Reading substitutions in a minibinder against HPr

The target is the phosphocarrier protein HPr.

Target sequence: MVEKTITINNELGLHARPAALFVQACGKYKSDIYIEKGDNKVNAKSIMGIMALGVYQGEEIKIIASGYDEEDALKGITEFLENLK

Starting binder sequence: MSLIDKFAEITEILLDALEQGASVKTLEKLVREHIRLSKKIKKADVSKETKRPFKENLKKVDDRILNNLSMDKFVAILEPQ

Here is the predicted structure of the unmutated complex.
């Protein structure tokens, strides 16, 4: 299991289209992937869960990956979020 | 009716609407209500056993969307521009 805390910098955060793209990016990996904000933890492959979490610009989230490709998943998702517009 | 029961009800309505091929306008209203109730349930201080039906219903919708809609179509439901 690997984890990393990231600050969301894109204007829309993880809502609507950014959320859909994020869920798609997470779906490439075999690992279980979770996103945590405060006390709320959701399956990063759940579009309804991500929308309900409500991640806005400037907020910190923790990415948690566990599985065969957990290090690739954490790296790829971190890069995705850093390039998210 | 509890938040969990209301969420189960809207889940069934949304699943039926998705199966029937309801209009984008109808689906948008149901999806937004499903999200609204989901947020309220996540903020509620309830046990994991009380939240199990919530998680099961959330998974049903996720599976239906991922299996039956492209993400571009789902985004269009929420951003009808």
């Amino acid at each position: 299991m690997v984890e990393k805390t990231i600050t969301i910098n894109n204007e829309l955060g993880l809502h609507a289209r950014p959320a859909a793209l994020f869920v798609q990016a997470c779906g490439k990996y075999k690992s279980d992937i979770y996103i945590e904000k405060g006390d709320n933890k959701v399956n990063a492959k759940s579009i309804m869960g991500i929308m309900a979490l409500g991640v806005y610009q400037g907020e910190e989230i923790k990415i948690i990956a566990s599985g065969y490709d957990e290090e690739d998943a954490l790296k790829g998702i971190t890069e995705f979020l850093e390039n998210l517009k | 009716m509890s938040l969990i029961d209301k969420f189960a009800e809207i889940t069934e309505i949304l699943l039926d609407a998705l199966e029937q091929g309801a209009s984008v306008k109808t689906l948008e209203k149901l999806v937004r209500e499903h999200i609204r109730l989901s947020k309220k349930i996540k903020k509620a201080d309830v046990s994991k056993e009380t939240k199990r039906p919530f998680k099961e219903n959330l998974k049903k919708v996720d599976d239906r969307i991922l299996n039956n809609l492209s993400m571009d179509k789902f985004v269009a439901i929420l951003e009808p521009q």

All structures and binding changes described here are computed predictions, not laboratory observations.

We begin with V to F at position 61, in helix 3 of the binder, where the valine rests against target M48. If this substitution is introduced, the predicted verdict for binding is impairment, so the starting sequence remains our working design. The variant has no reliable modelled pose. One plausible reading is that an aromatic ring needs more room than this spot offers.

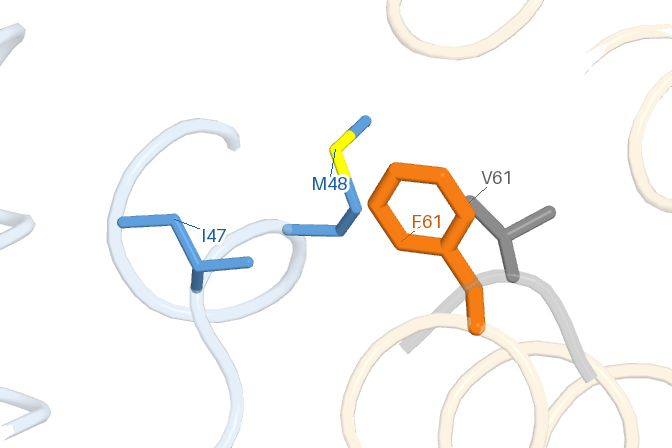
V to F at binder position 61, with the old side chain in gray, the new one in orange, and target I47 and M48 in blue. Dashes in these pictures mark polar contacts in a single prediction; the description keeps to bonds found in a majority of the models.

Next comes K to R at position 39, in helix 2, where the lysine touches target A52. If tested, this design is expected to come out ahead of the working design, and we carry R39 forward. Arginine keeps the contact and adds hydrogen bonds to the backbone of target M51 and A52. Its guanidinium group is well suited to backbone carbonyls, which may account for the gain in this setting.

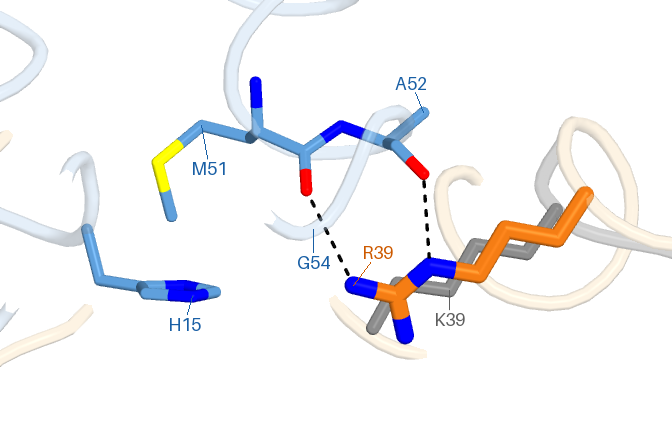
K to R at binder position 39, with target H15, M51, A52 and G54.

Now take D to L at position 62, in helix 3. The aspartate hydrogen bonds to target S46 and to the backbone of target I47 and M48, and also lies against S46 and M48. The prediction is that leucine weakens binding greatly, so D62 stays. No dependable pose emerges. A carboxylate can accept hydrogen bonds from the exposed backbone NH groups at the start of a helix, and leucine presumably suffers because it cannot.

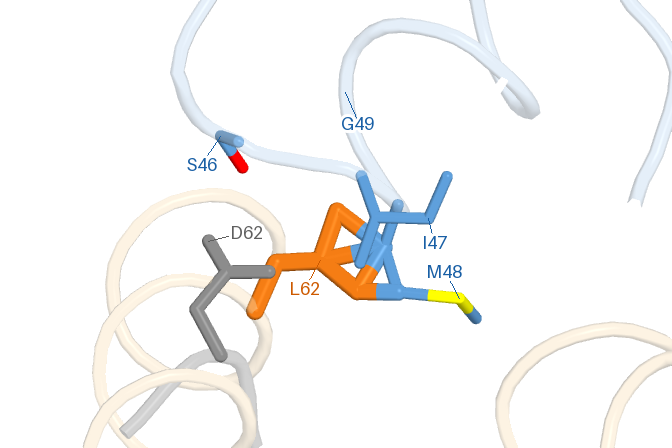
D to L at binder position 62, with target S46, I47, M48 and G49.

D to N at position 62 replaces the same aspartate, the partner of target S46, I47 and M48. This variant is classed as sharply lowering predicted affinity and is set aside. Again the complex cannot be placed with confidence. Asparagine is nearly the same size, but it is neutral and trades one acceptor oxygen for a donor NH2. The site therefore seems to need the carboxylate itself, beyond its shape.

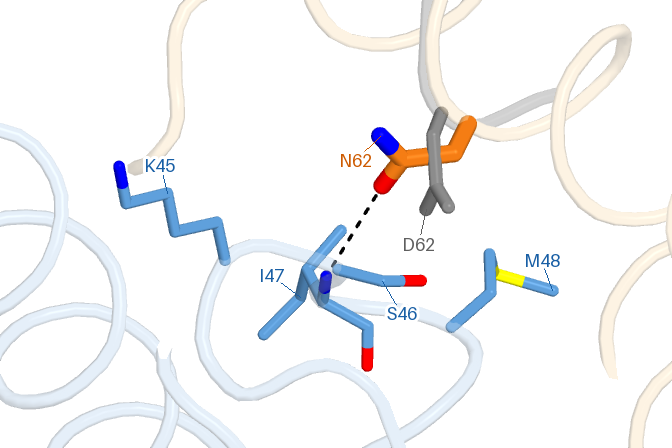
D to N at binder position 62, with target K45, S46, I47 and M48.

In helix 4, D to S at position 72 changes a residue that forms a salt bridge with target R17. If we introduce it, we expect about the same binding, and the working design keeps D72. Serine makes no lasting contact with the target. The bridge apparently contributes little, as often happens when water can solvate both charges instead.

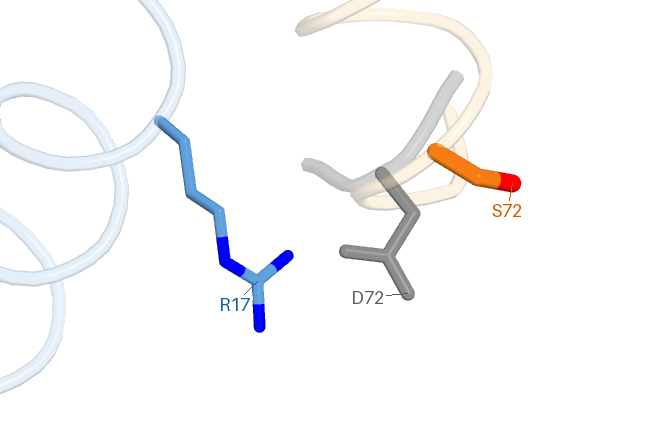
D to S at binder position 72, with target R17.

Consider K to M at position 42, in helix 2, where the lysine only grazes target N40, K41 and V42. With this substitution, the computed verdict for binding is a large improvement, and M42 joins R39 in the working design. Methionine settles against target N40, V42, A52 and L53. Elsewhere, binder V31 gains contact with target M48, while binder I35 loses target A52 and binder I65 loses target I47. Most likely, a flexible nonpolar chain covers this largely hydrophobic patch without the cost of burying a charge.

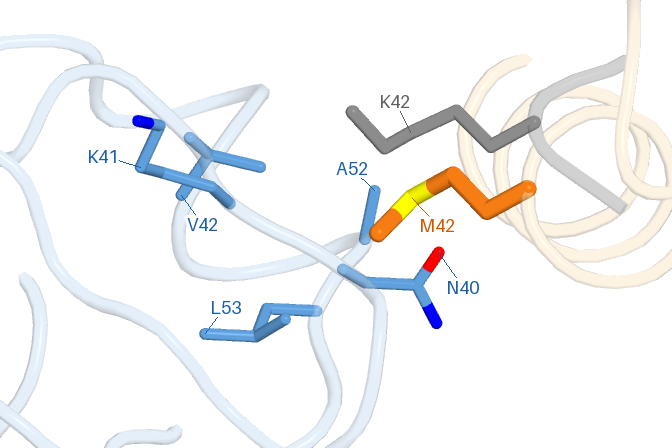
K to M at binder position 42, with target N40, K41, V42, A52 and L53.

M to I at position 42 replaces the methionine that now spans target N40, V42, A52 and L53. This design is predicted to fall behind the working design, which keeps M42. Isoleucine touches target N40 and A52 but misses V42 and L53. Being hydrophobic seems insufficient, since the shorter, branched side chain probably lacks the reach.

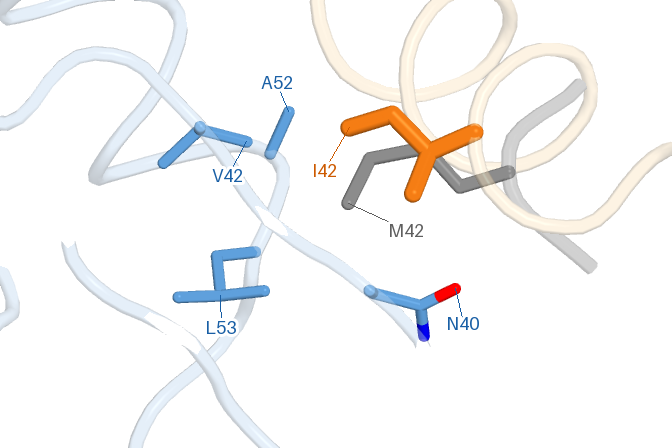
M to I at binder position 42, with target N40, V42, A52 and L53.

Back in helix 3, we have I to R at position 65, where the isoleucine leans on target M48. Our expectation from the model is much weaker binding, so I65 stays. Arginine finds no stable partner on the target, and the interface rearranges. Binder L58 leaves target M48, and binder D62 and R39 lose their hydrogen bonds to the backbone of target I47 and A52, respectively. New contacts join binder S38, R39 and L66 to target A52, H15 and M48, in that order, but apparently do not compensate. A charge among the nonpolar side chains around target M48 probably unsettles the whole fit.

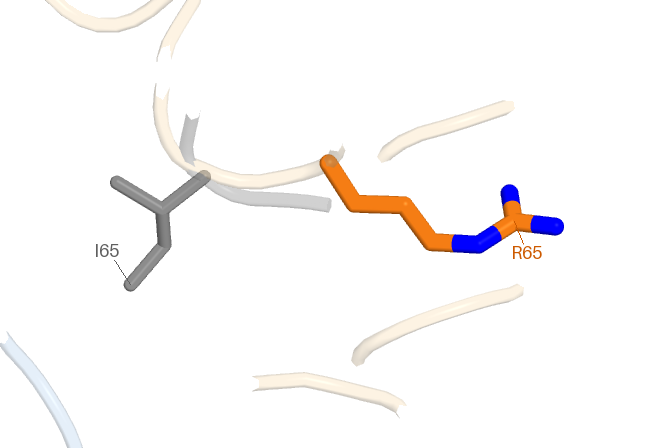
I to R at binder position 65, with the old binder overlaid on the new pose and no target residue near enough to draw.

M to Q at position 42 again replaces the side chain lying across target N40, V42, A52 and L53. The variant is rated as strongly affinity-lowering in the prediction and is not kept. Glutamine retains only the contact with target A52. It is about as long as methionine, so the likely problem is its polar amide, a poor match for valine and leucine.

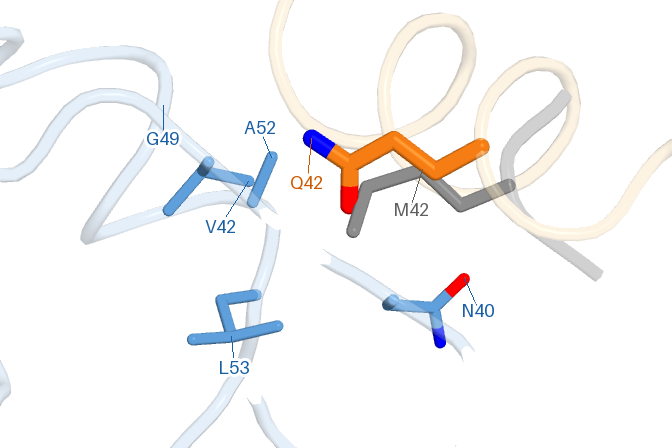
M to Q at binder position 42, with target N40, V42, A52 and L53.

Turn to R to F at position 39, where arginine touches target A52 and hydrogen bonds to the backbone of M51 and A52. If we make this substitution, the modelled binding is far looser, and R39 stays. Phenylalanine contacts target G54 instead. Binder S38 picks up target A52, while binder V31 loses target M48. The ring cannot donate hydrogen bonds and is probably too rigid to follow this stretch of backbone.

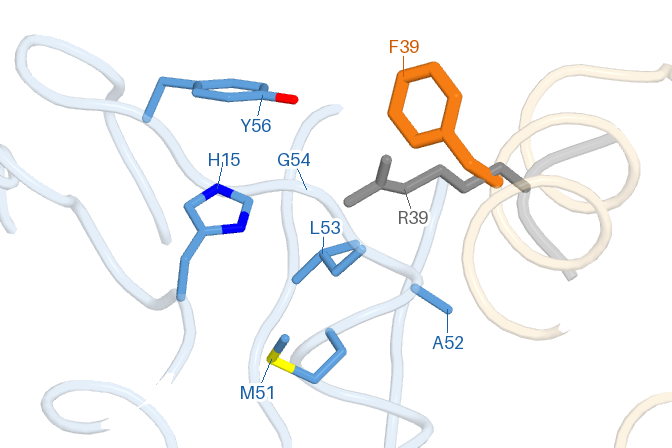
R to F at binder position 39, with target M51, A52, G54 and nearby residues.

Next is M to D at position 42, where methionine covers target N40, V42, A52 and L53. The predicted verdict for binding is severe impairment, so M42 remains. There is no trustworthy pose to inspect, but we can infer two drawbacks: aspartate is short, and its charge is costly to strip of water against a nonpolar surface.

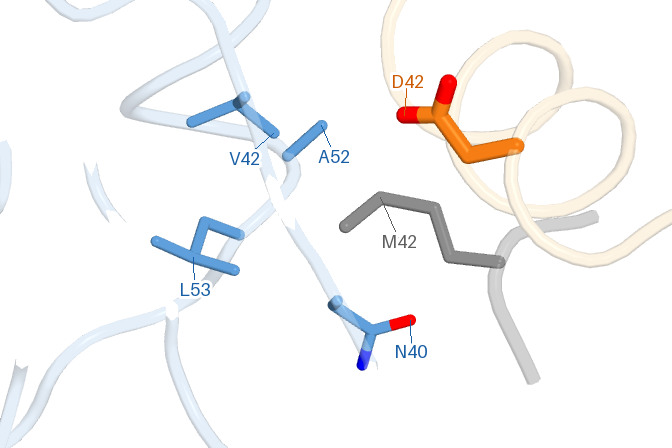
M to D at binder position 42, with target N40, V42, A52 and L53.

R to W at position 39 replaces the arginine bonded to the backbone of target M51 and A52. If tested, this design is expected to finish far behind the working design, and we leave it aside. Tryptophan only brushes target A52, and binder V31 again loses target M48. Together with phenylalanine, this suggests that bulky aromatics fit poorly where a slender, positively charged chain sits comfortably.

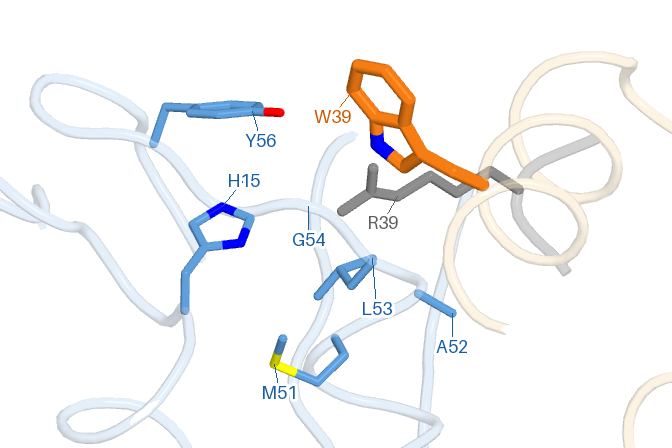
R to W at binder position 39, with target M51, A52, G54 and nearby residues.

Now consider V to L at position 61, another change to the valine beside target M48. The forecast is that leucine weakens binding, so V61 stays. Leucine still touches target M48, but its binder neighbour D62 no longer rests against that residue. Both larger replacements for V61 fare worse in the model, which points to a tight space suited to a small side chain.

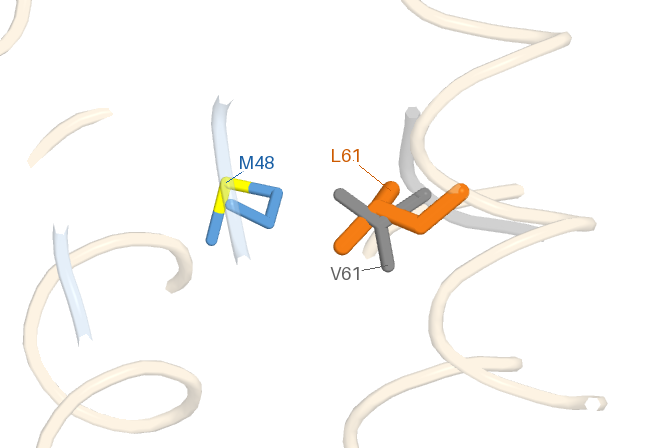
V to L at binder position 61, with target M48.

In helix 4, F to I at position 74 replaces a ring that sits against target I47 and M48. This variant is classed as enhancing predicted affinity, and I74 enters the working design. The isoleucine itself scarcely reaches target A20. However, binder L66 now meets target V23 and I47, and binder L78 meets target A16. In exchange, binder V31 and I65 lose target M48, and binder M71 loses target I47. The benefit looks indirect: removing the ring may let the helices settle differently on the target.

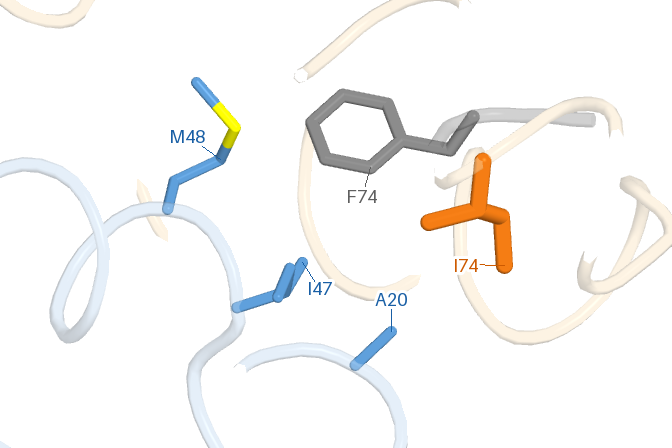
F to I at binder position 74, with target A20, I47 and M48.

D to Y at position 62 returns to the aspartate that hydrogen bonds to target S46 and the backbone of I47 and M48. If we introduce tyrosine, we expect much looser binding, and D62 is retained. The model offers no convincing arrangement of the complex. A hydroxyl on a large ring presumably cannot stand in for a compact carboxylate, in keeping with the leucine and asparagine results.

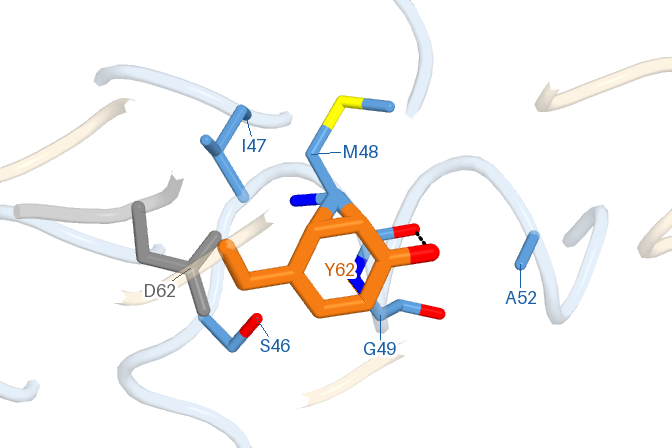
D to Y at binder position 62, with target S46, I47, M48, G49 and A52.

I to T at position 74 alters a residue in only glancing contact with target A20. The computed verdict for binding is essentially no change, and the working design keeps I74. Threonine skims target A20 in the same way, and binder I65 regains target M48. With so little direct contact, the polarity of a smaller side chain here seems to matter little.

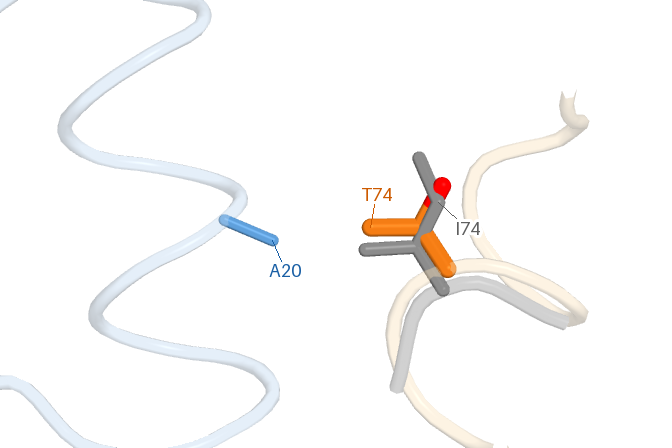
I to T at binder position 74, with target A20.

P to N at position 80 lies in the binder's terminal loop, where proline has no persistent contact with the target. This design is predicted to come out ahead of the working design, so N80 is carried forward. Asparagine makes no persistent contact either. Nearby, the backbone of binder E79 gains a hydrogen bond to target H15. Binder V31 and I65 recover target M48, while binder L78 loses target A16. Direct contacts cannot explain the gain, but releasing proline's backbone constraint may let the neighbouring residues sit better.

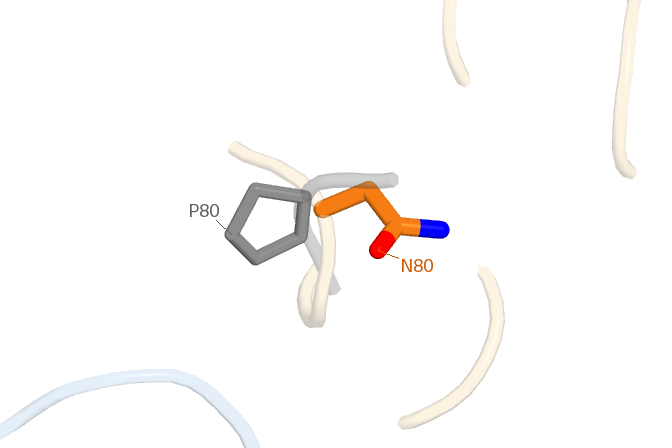
P to N at binder position 80, with no target residue near enough to draw.

R to K at position 39 puts the starting residue in place of the arginine bonded to the backbone of target M51 and A52. The prediction is that binding stays about the same, and we keep R39. Lysine touches target A52 without those hydrogen bonds. Arginine was favored earlier, and the contacts do not explain the difference. Its advantage may depend on the rest of the binder, which has since changed at positions 42, 74 and 80.

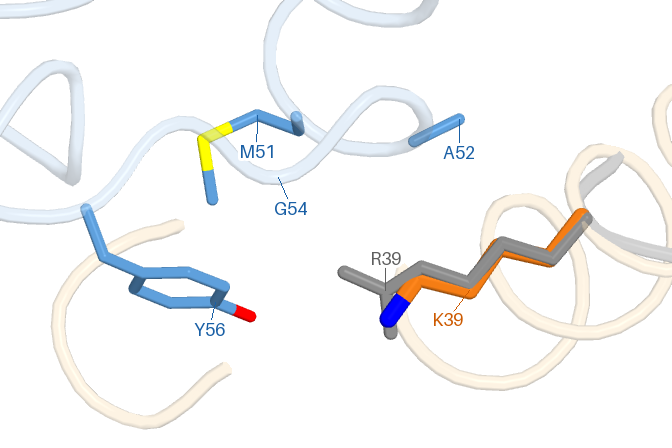
R to K at binder position 39, with target M51, A52, G54 and Y56.

Q to W at position 81 changes a loop residue that rests on target M51. The variant is rated as lowering predicted affinity, so Q81 stays. Tryptophan also rests on target M51, and binder D62 gains contact with target M48. However, binder V31 loses target M48, and the backbone hydrogen bond from binder E79 to target H15 disappears. The large ring may pull the tail out of a favorable arrangement.

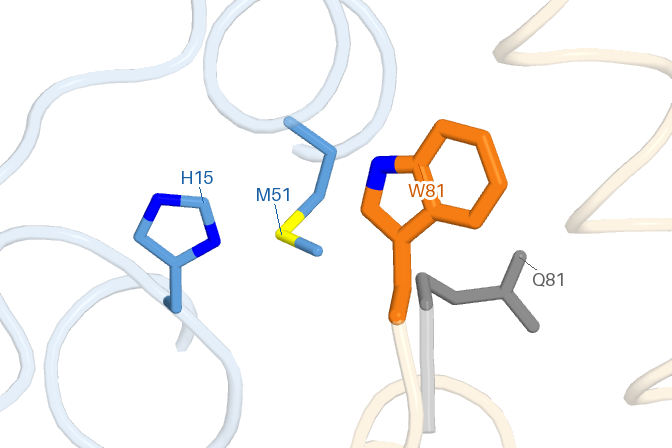
Q to W at binder position 81, with target H15 and M51.

The best design overall combines K to R at position 39, K to M at position 42, F to I at position 74 and P to N at position 80. It is predicted to bind far better than the start, and its interface is modelled with confidence.

Final binder sequence: MSLIDKFAEITEILLDALEQGASVKTLEKLVREHIRLSRKIMKADVSKETKRPFKENLKKVDDRILNNLSMDKIVAILENQ

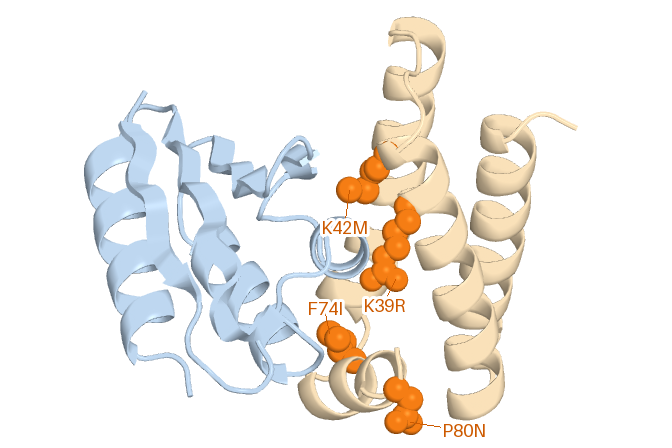
The whole final complex, with the target in pale blue, the binder in pale orange, and the side chains that differ from the start as orange spheres.

What does HPr want from a binder? The predictions favor, above all, an aspartate at binder position 62 to meet target S46 and the backbone of I47 and M48, and a methionine at binder position 42 to cover target N40, V42, A52 and L53. Even asparagine is a poor replacement for the first. The second appears to need both reach and nonpolar character, so shorter, polar or charged side chains are best avoided.

Around target M48, the favored design places binder V31, H34, L58, V61 and I65, with position 61 kept small and position 65 nonpolar. Binder I35, L66 and L78 extend this hydrophobic surface over target M51, V23 and I47. At binder position 39, the predictions favor a long, positively charged side chain, arginine or in some settings lysine, and strongly disfavor aromatic rings.

Toward the binder's C terminus, they favor a smaller residue than phenylalanine at position 74, such as isoleucine or threonine, asparagine over proline at position 80, and glutamine over tryptophan at position 81. These preferences seem to act through contacts made by other residues, while the salt bridge from binder D72 to target R17 appears dispensable.